# Nanobody edits at the surface of a Clostridiaceae arsenate reductase

The target is an arsenate reductase from Clostridiaceae, possibly a single domain of the full protein. The binding site combines a strand, stretches of helix near the middle and C-terminal end of the chain, and adjoining loops, which together present nonpolar, amide and acidic side chains.

Target sequence: MKKDQLTLYAYSRCSTCRKAMAWLDAHDIAYEVEEILDNPPTTTLFHHWLEAQGVALSSLYNSSGEKYRELRMKDRIPTLSLEEQVALLASHGKLVKRPLLTDGNEVLVGFKEPQWAQALLESHS

Starting binder, a 115-residue nanobody (VHH): EVQLVESGGGLVQAGESLRLSCAASGSDYGFSEMGWYRQPPGKQREGVAAIESDGSTEYAESVKGRFAISKANAKNTVYLQMNSLRPEDTAVYYCKVRFMRADYWGQGTQVTVSS

Predicted complex (target, then binder):
């Protein structure tokens, strides 16, 4: 386990991203913001999340977004390798689902308050 | 909700082996850390072994060379192979997993090693 430094990959004009920031602030959770269009996650991070954490590759795409349609990703994905898809995600910030919240090891994909509460606030068994 | 189920405990003679399993259910997540803790009779809970998502492992000095932790990622399951068991290994063994800031604990499984 690494340090609890949290990074939020976000787009400033995304309403869901603003909701996520407000939620984090309301719970006094510290985080740094990266503009996802300028600084998307690296290929190394994407590979880690897919391979070690078991994140579904399909969940990492902003499938309702303009870039997804422009690149015809729906038709291309069945013919692309994992490495090719990761390369596209790492080079096209608009293609990536947002926000993403990571501690450098694990990631929460998209803002889902119950999911974020379970992962970031004190939990029990 | 995440639930952890330990199994594989029991009563054995010194020098024998046991394999503990801990299966996580109710979660689609992989975990950044999975591990085993134990609580000997009348003592505090102590760490035994841990395995991170990248496969790296750590062991308490008292079990190094005798115990081996491993995992099956596809099943969200962690194992503890316990060889050359000693009476001092007698304890309730607890599975723990971590996702982000959340720790999840199992109910525990009893391991008793008789001389």
């Amino acid at each position: 386990m690494k340090k609890d430094q949290l990074t939020l990959y976000a787009y400033s004009r995304c309403s869901t991203c603003r909701k996520a920031m407000a939620w984090l602030d309301a719970h006094d959770i510290a985080y740094e913001v990266e503009e996802i269009l300028d600084n998307p996650p690296t290929t190394t991070l994407f590979h880690h999340w897919l391979e070690a954490q078991g994140v579904a590759l399909s969940s990492l795409y902003n499938s309702s977004g303009e870039k997804y349609r422009e690149l015809r990703m729906k038709d291309r994905i069945p013919t692309l390798s994992l490495e090719e898809q990761v390369a596209l995600l790492a080079s096209h910030g608009k293609l990536v689902k947002r926000p993403l919240l990571t501690d450098g090891n694990e990631v929460l994909v998209g803002f889902k308050e119950p999911q974020w509460a379970q992962a970031l606030l004190e939990s029990h068994s | 909700e995440v639930q952890l189920v330990e199994s594989g405990g029991g009563l054995v003679q010194a020098g024998e082996s046991l394999r503990l399993s801990c299966a996580a259910s109710g979660s689609d997540y992989g975990f950044s850390e999975m591990g085993w803790y134990r609580q000997p009779p009348g003592k505090q809970r102590e760490g035994v072994a841990a395995i991170e998502s990248d496969g790296s492992t750590e062991y308490a000095e008292s079990v190094k060379g005798r115990f081996a932790i491993s995992k099956a990622n596809a099943k969200n399951t962690v194992y503890l192979q316990m060889n050359s068991l000693r009476p001092e290994d007698t304890a309730v063994y607890y599975c723990k997993v971590r996702f982000m800031r959340a720790d999840y604990w199992g109910q525990g499984t009893q391991v008793t090693v008789s001389s």

Residues are numbered sequentially along each chain, without an antibody numbering scheme. All structures and binding outcomes here come from computation, not measurement. Each mutant carries one edit to the binder and is compared with the incumbent, the best design up to that point.

## The binding loops around target Asn105 and Glu106

The first mutant is Ser53Glu, in CDR2, where the serine only grazes target His48, Ala52 and Asn105. The edit is predicted to diminish binding sharply and is dropped. No reliable binding arrangement emerges, perhaps because a long acidic side chain fits poorly beside a partly acidic surface.

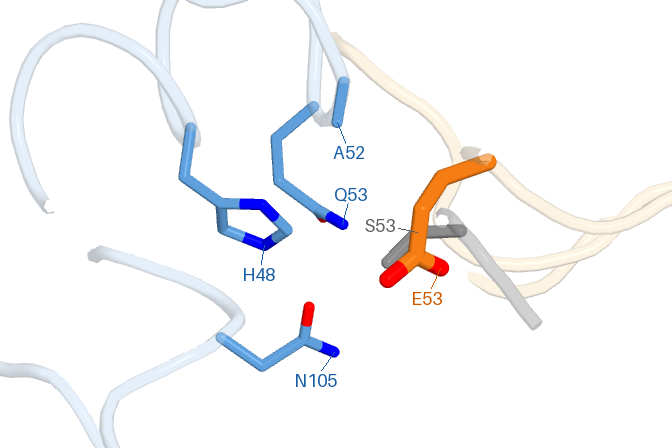
Ser53Glu near target His48, Ala52, Gln53 and Asn105, with the old side chain gray, the new one orange and target residues blue. Only one of the repeated predictions is pictured each time, with dashes for its possible hydrogen bonds; the discussion ignores those that don't recur across predictions.

Ser32Ala alters a CDR1 serine that rests against target Glu106 and hydrogen-bonds to it through both side chain and backbone. This is computed to be highly unfavorable, so serine stays. The mutant cannot be placed with confidence, which suggests that this position needs a side chain able to donate hydrogen bonds.

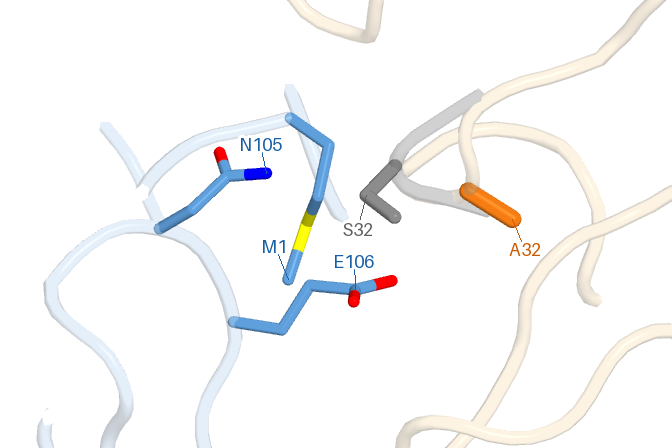
Ser32Ala, overlaid on the earlier design's pose, with target Met1, Asn105 and Glu106.

In CDR3, Met100Lys replaces a residue that lies against target Glu106, Leu108, Ala119 and Leu120 and makes a backbone hydrogen bond to Glu106. Lysine is predicted to be strongly deleterious and is rejected. The binding geometry becomes uncertain, plausibly because burying a charge in this mostly nonpolar patch is costly.

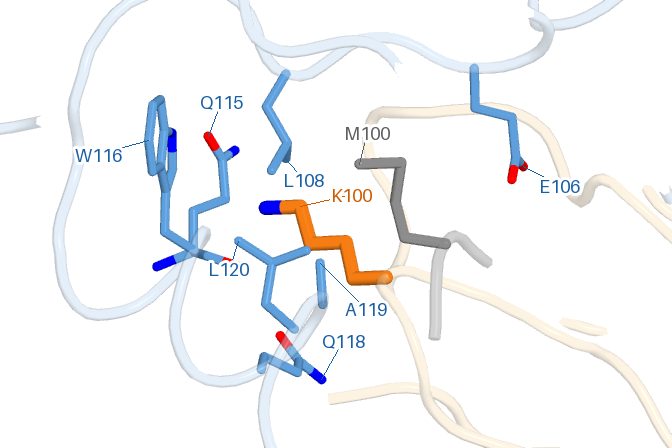
Met100Lys, overlaid on the earlier design's pose, with target Glu106, Leu108, Ala119 and Leu120.

Ser53Asn returns to the serine that skims target His48, Ala52 and Asn105. It is predicted to boost binding, and this mutant becomes the incumbent. The asparagine packs against target Ala52 and hydrogen-bonds to Asn105, so its short amide seems to span a gap that serine leaves open.

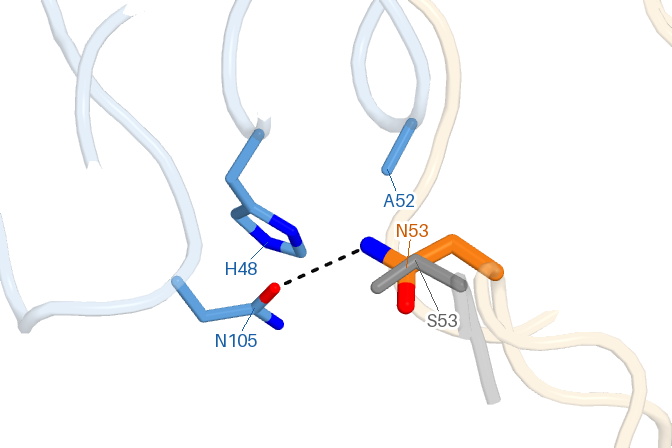
Ser53Asn with target His48, Ala52 and Asn105.

## CDR3 and the C-terminal helix

Ala102Val changes a residue that meets target Ala119 through packing and a backbone-to-backbone hydrogen bond. The edit is computed to be highly favorable and joins Asn53 in the new incumbent. Valine touches target Ala119, Leu120, Leu121 and Glu122, and this wider coverage by a compact nonpolar group probably drives the gain.

Neighboring contacts shift as well. Binder Gly26 gains a backbone hydrogen bond to target Gln118, binder Phe99 moves from target Glu106 to Gln118, and binder Met100 reaches target Val107. Binder Ser32 loses its backbone bond to target Glu106.

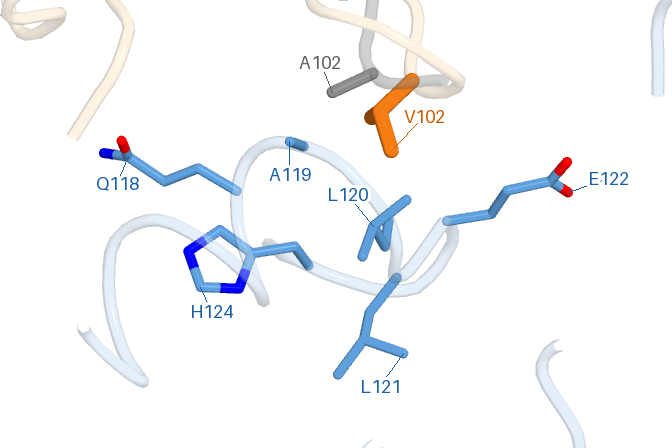
Ala102Val with target Ala119, Leu120, Leu121 and Glu122.

## CDR1 between the helices

Tyr29Met exchanges an aromatic residue that sits against target Gln53, Val55 and Gln115. Methionine is predicted to diminish binding greatly, and tyrosine is retained. No dependable complex is obtained, possibly because a flexible chain cannot stand in for a broad, rigid ring.

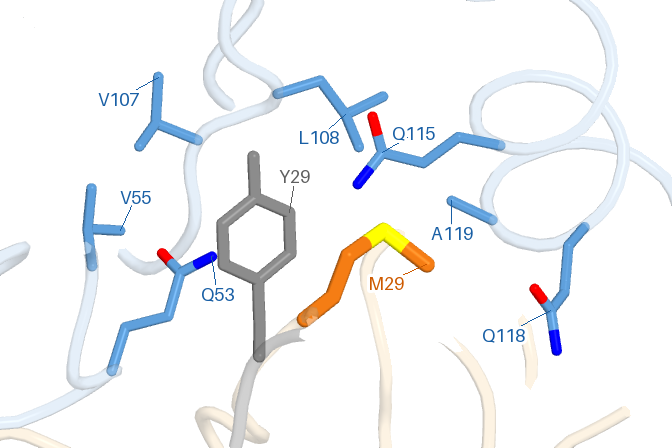
Tyr29Met with target Gln53, Val55 and Gln115.

Asp28Glu lengthens an acidic side chain that just brushes target Gln115. The mutant is computed to be very unfavorable and is discarded. Glutamate nevertheless packs against target Lys112 and Gln115, forming a salt bridge with the former and a hydrogen bond with the latter. Binder Ser32 and Phe99 recover contacts with target Glu106, but binder Gly26 and Phe99 let go of target Gln118. That rearrangement may cost more than an exposed salt bridge returns.

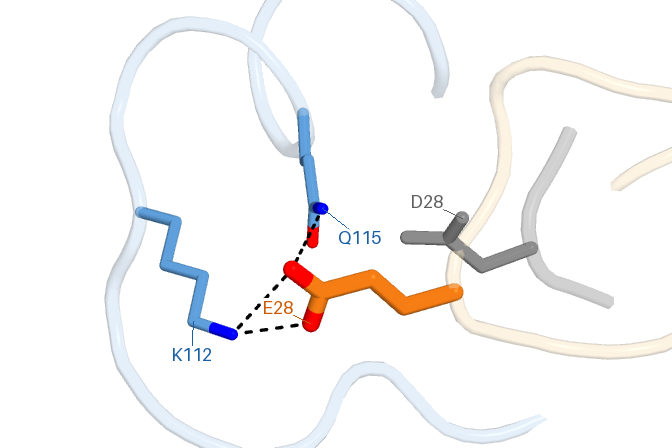
Asp28Glu with target Lys112 and Gln115.

Phe31Lys affects a ring in only marginal contact with target Glu106. The predicted effect is strongly deleterious, leaving the incumbent unchanged. Lysine merely skirts target Ala52, Gln53 and Glu106, while binder Tyr29 loses target Val55 and binder Phe99 loses target Leu108. The phenylalanine may therefore support the shape of the loops.

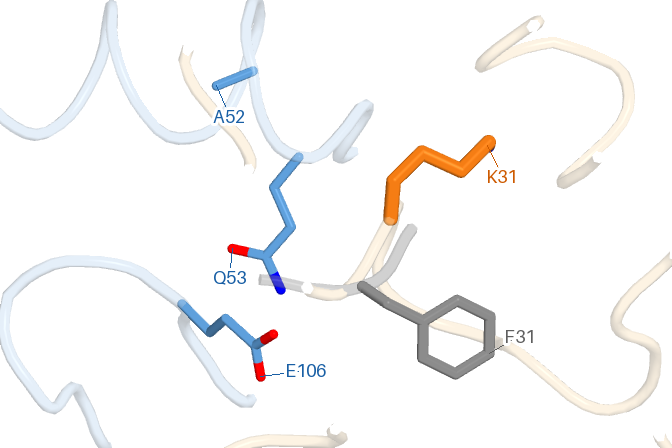
Phe31Lys with target Ala52, Gln53 and Glu106.

Ser32Thr adds a methyl group to the serine that packs against and hydrogen-bonds to target Glu106. It is predicted to diminish binding and is not kept. Threonine touches target Ala52, Gln53, Asn105 and Glu106, hydrogen-bonding to the last two, and binder Asp28 gains a salt bridge with target Lys112. However, binder Gly26, Tyr29 and Gly30 lose their links to target Gln118, Val55 and Gln53, respectively. The branched side chain appears to win local contacts by displacing the rest of CDR1.

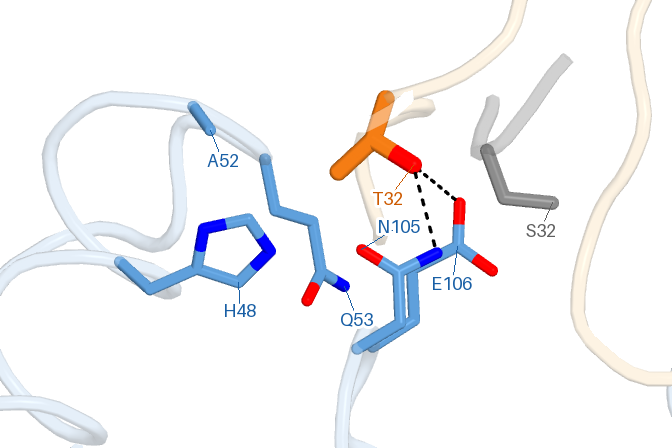
Ser32Thr with target Ala52, Gln53, Asn105 and Glu106.

## CDR2 and CDR1 around target Ala52 and Gln53

Asn53Trp puts a large ring in place of the amide that touches target Ala52 and bonds to Asn105. This is computed to be unfavorable, so asparagine remains. Tryptophan lies against target Met1 and Lys2 instead. CDR1 gains other contacts, including the salt bridge to target Lys112, but sheds the same links as with Ser32Thr, suggesting that the ring is accommodated only by shifting the binder.

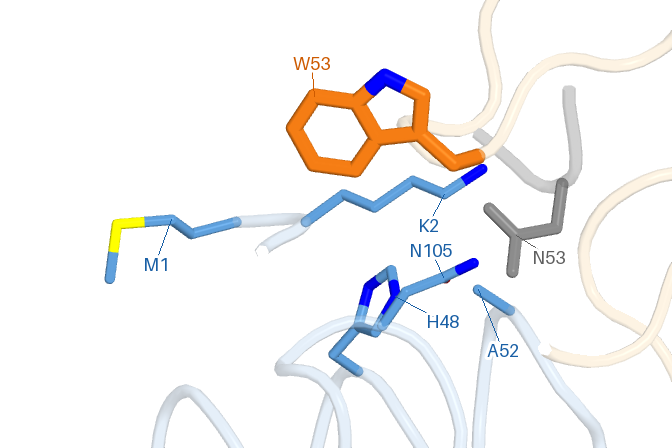
Asn53Trp with target Met1, Lys2, Ala52 and Asn105.

Asn53Thr substitutes a smaller, branched residue at the same contact with target Ala52 and Asn105. A large drop in binding is predicted, and the edit is set aside. Threonine keeps the hydrogen bond but no longer packs against Ala52. The binder also regains contacts with target Glu106 while losing some with Gln118 and Val107, so the hydrogen bond alone seems insufficient.

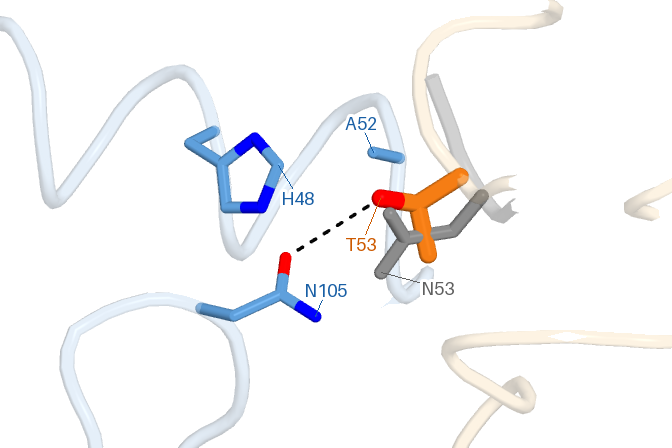
Asn53Thr with target His48, Ala52 and Asn105.

Tyr29Arg introduces a positive charge where the ring meets target Gln53, Val55 and Gln115. The edit is predicted to be severely deleterious and goes no further. The mutant has no well-defined placement, consistent with a site that prefers an aromatic face to a long, flexible chain.

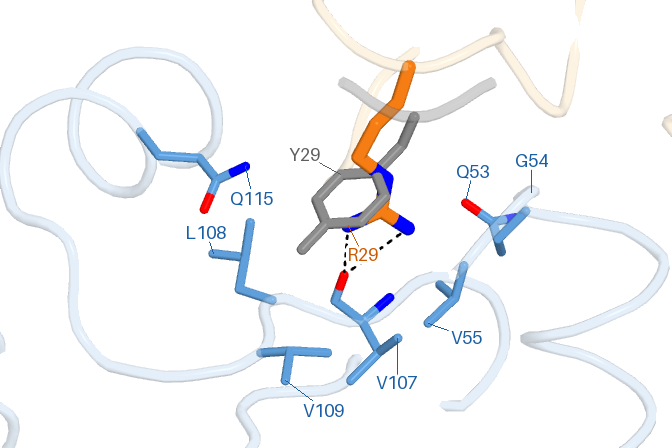
Tyr29Arg with target Gln53, Val55 and Gln115.

Asn53Gln extends by one carbon the amide that contacts target Ala52 and Asn105. It is computed to be highly unfavorable, and the incumbent stands. No convincing binding mode is found. Since glutamate also fares badly here, side chains of this length probably put their polar ends in the wrong place, whatever their charge.

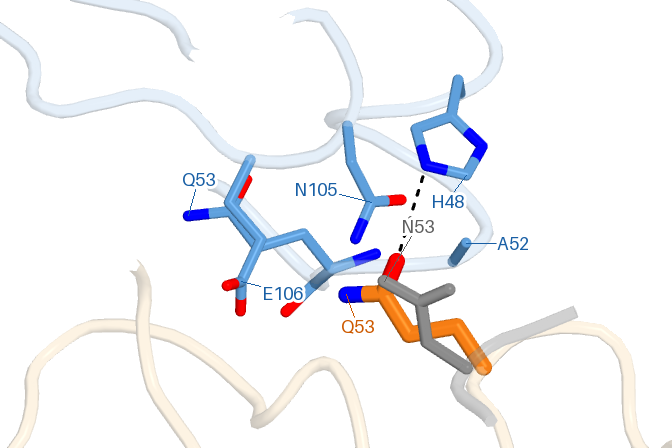
Asn53Gln on the binder, with target His48, Ala52, Gln53 and Asn105.

## The helical face around target Gln118

Gly26Thr adds a side chain to the CDR1 residue whose backbone hydrogen-bonds to target Gln118. This mutant is predicted to diminish binding and is not adopted. Threonine makes no persistent target contact, although binder Met100 picks up target Thr102. Glycine may allow a backbone conformation that threonine resists.

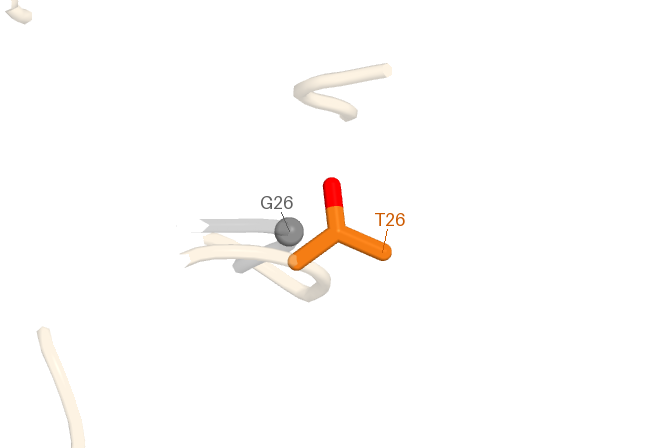
Gly26Thr, with no target residue near enough to be drawn.

Met100Leu changes the residue that now spans target Glu106, Val107, Leu108, Ala119 and Leu120, with its backbone bonded to Glu106. Leucine is computed to be very unfavorable, so methionine stays. The complex cannot be modelled reliably. Being nonpolar is apparently not enough here, and methionine's slender, unbranched shape may matter too.

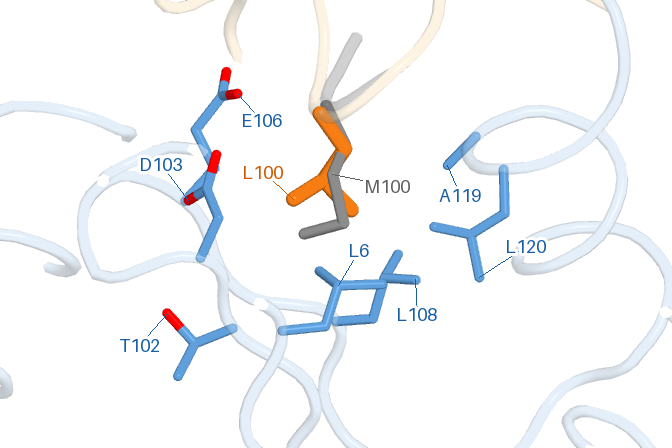
Met100Leu with target Glu106, Leu108, Ala119 and Leu120.

Val102Met lengthens the side chain that covers target Ala119 through Glu122. The edit is predicted to be strongly deleterious, and valine is kept. No trustworthy arrangement results. Together with the alanine comparison, this points to a preference for a compact nonpolar group of intermediate size.

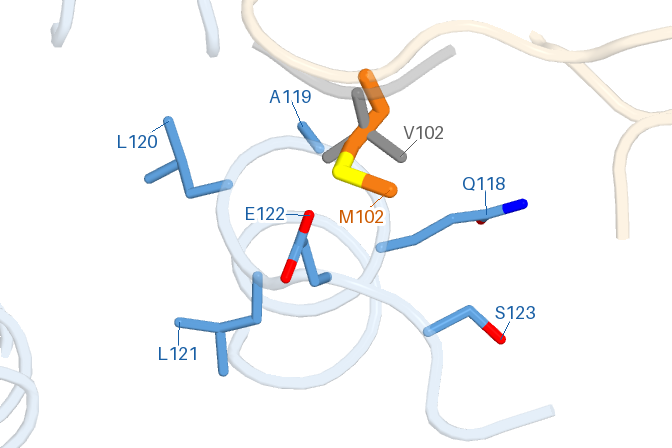
Val102Met with target Ala119, Leu120, Leu121 and Glu122.

## CDR1 along the target strand

Tyr29Val shrinks the residue that bridges target Gln53, Val55 and Gln115. Valine is predicted to diminish binding and is passed over. It packs only against target Gln53 and is probably too short to reach the other partners.

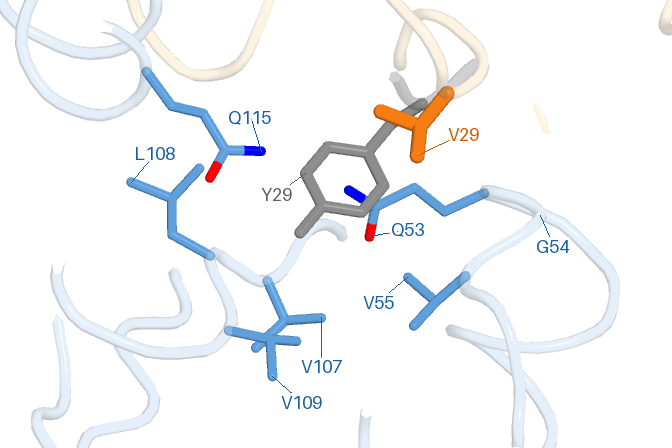
Tyr29Val with target Gln53, Val55 and Gln115.

Tyr29Asn places a small amide at that same junction of target Gln53, Val55 and Gln115. The computed result is highly unfavorable, so tyrosine remains. Asparagine offers only a backbone hydrogen bond to target Gln53. Binder Phe99 shifts from target Gln118 to Glu106, and binder Met100 loses target Val107, suggesting that the tyrosine also helps to seat CDR3.

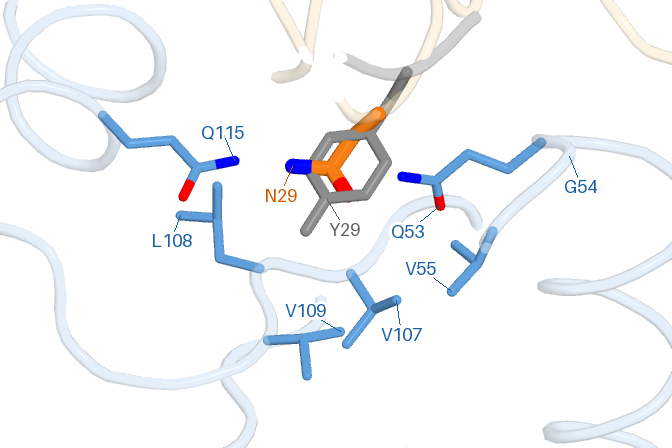
Tyr29Asn with target Gln53, Val55 and Gln115.

Ser32Arg replaces the serine that touches and hydrogen-bonds to target Glu106. The edit is predicted to be beneficial, and the mutant becomes the incumbent. Arginine forms a salt bridge with target Asp103, packs along Asn105 and Glu106, and restores the backbone hydrogen bond to Glu106. Its reach and positive charge likely suit this acidic patch.

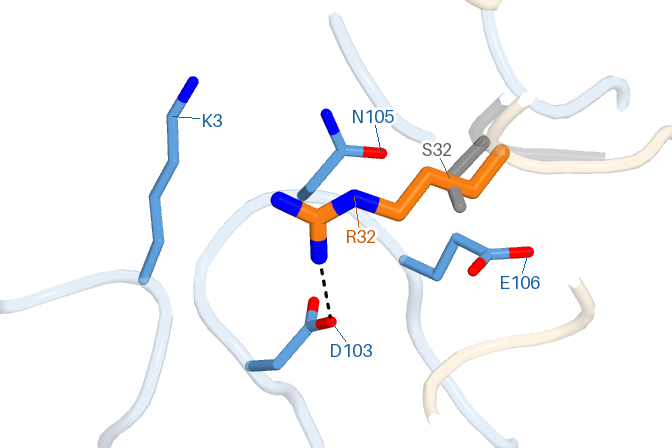
Ser32Arg with target Asp103, Asn105 and Glu106.

## The interface as a whole

The best design overall is Ser32Arg + Ser53Asn + Ala102Val. It is predicted to bind far better than the starting nanobody, with moderate confidence in the modelled interface.

Final sequence: EVQLVESGGGLVQAGESLRLSCAASGSDYGFREMGWYRQPPGKQREGVAAIENDGSTEYAESVKGRFAISKANAKNTVYLQMNSLRPEDTAVYYCKVRFMRVDYWGQGTQVTVSS

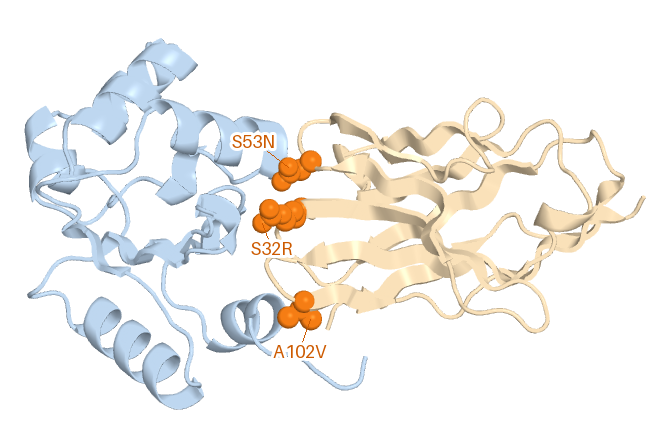
The final complex, with the target pale blue, the binder pale orange and side chains that differ from the start shown as orange spheres.

In CDR3, the predictions favor methionine at position 100, lying between the target strand and helix, and a compact valine at 102 against target Ala119 to Leu121. Binder Phe99, Arg101 and Tyor104 also contact this face, but they are not varied, so their preferences remain unknown.

In CDR1, the predictions favor tyrosine at 29, which in the final model packs among target Gln53, Val55 and Gln115 and hydrogen-bonds to Gln115 and the Val109 backbone. They also favor arginine at 32 for the acidic patch at target Asp103 and Glu106, with Gly26, Asp28 and Phe31 left intact. In CDR2, asparagine at 53 best matches target Ala52 and Asn105.

The predictions argue against charge or branching at binder position 100, a long chain at 102, and removal of the rings at 29 and 31. They also caution against apparently conservative swaps such as Asp28Glu and Ser32Thr, which add local contacts while giving up others across the interface.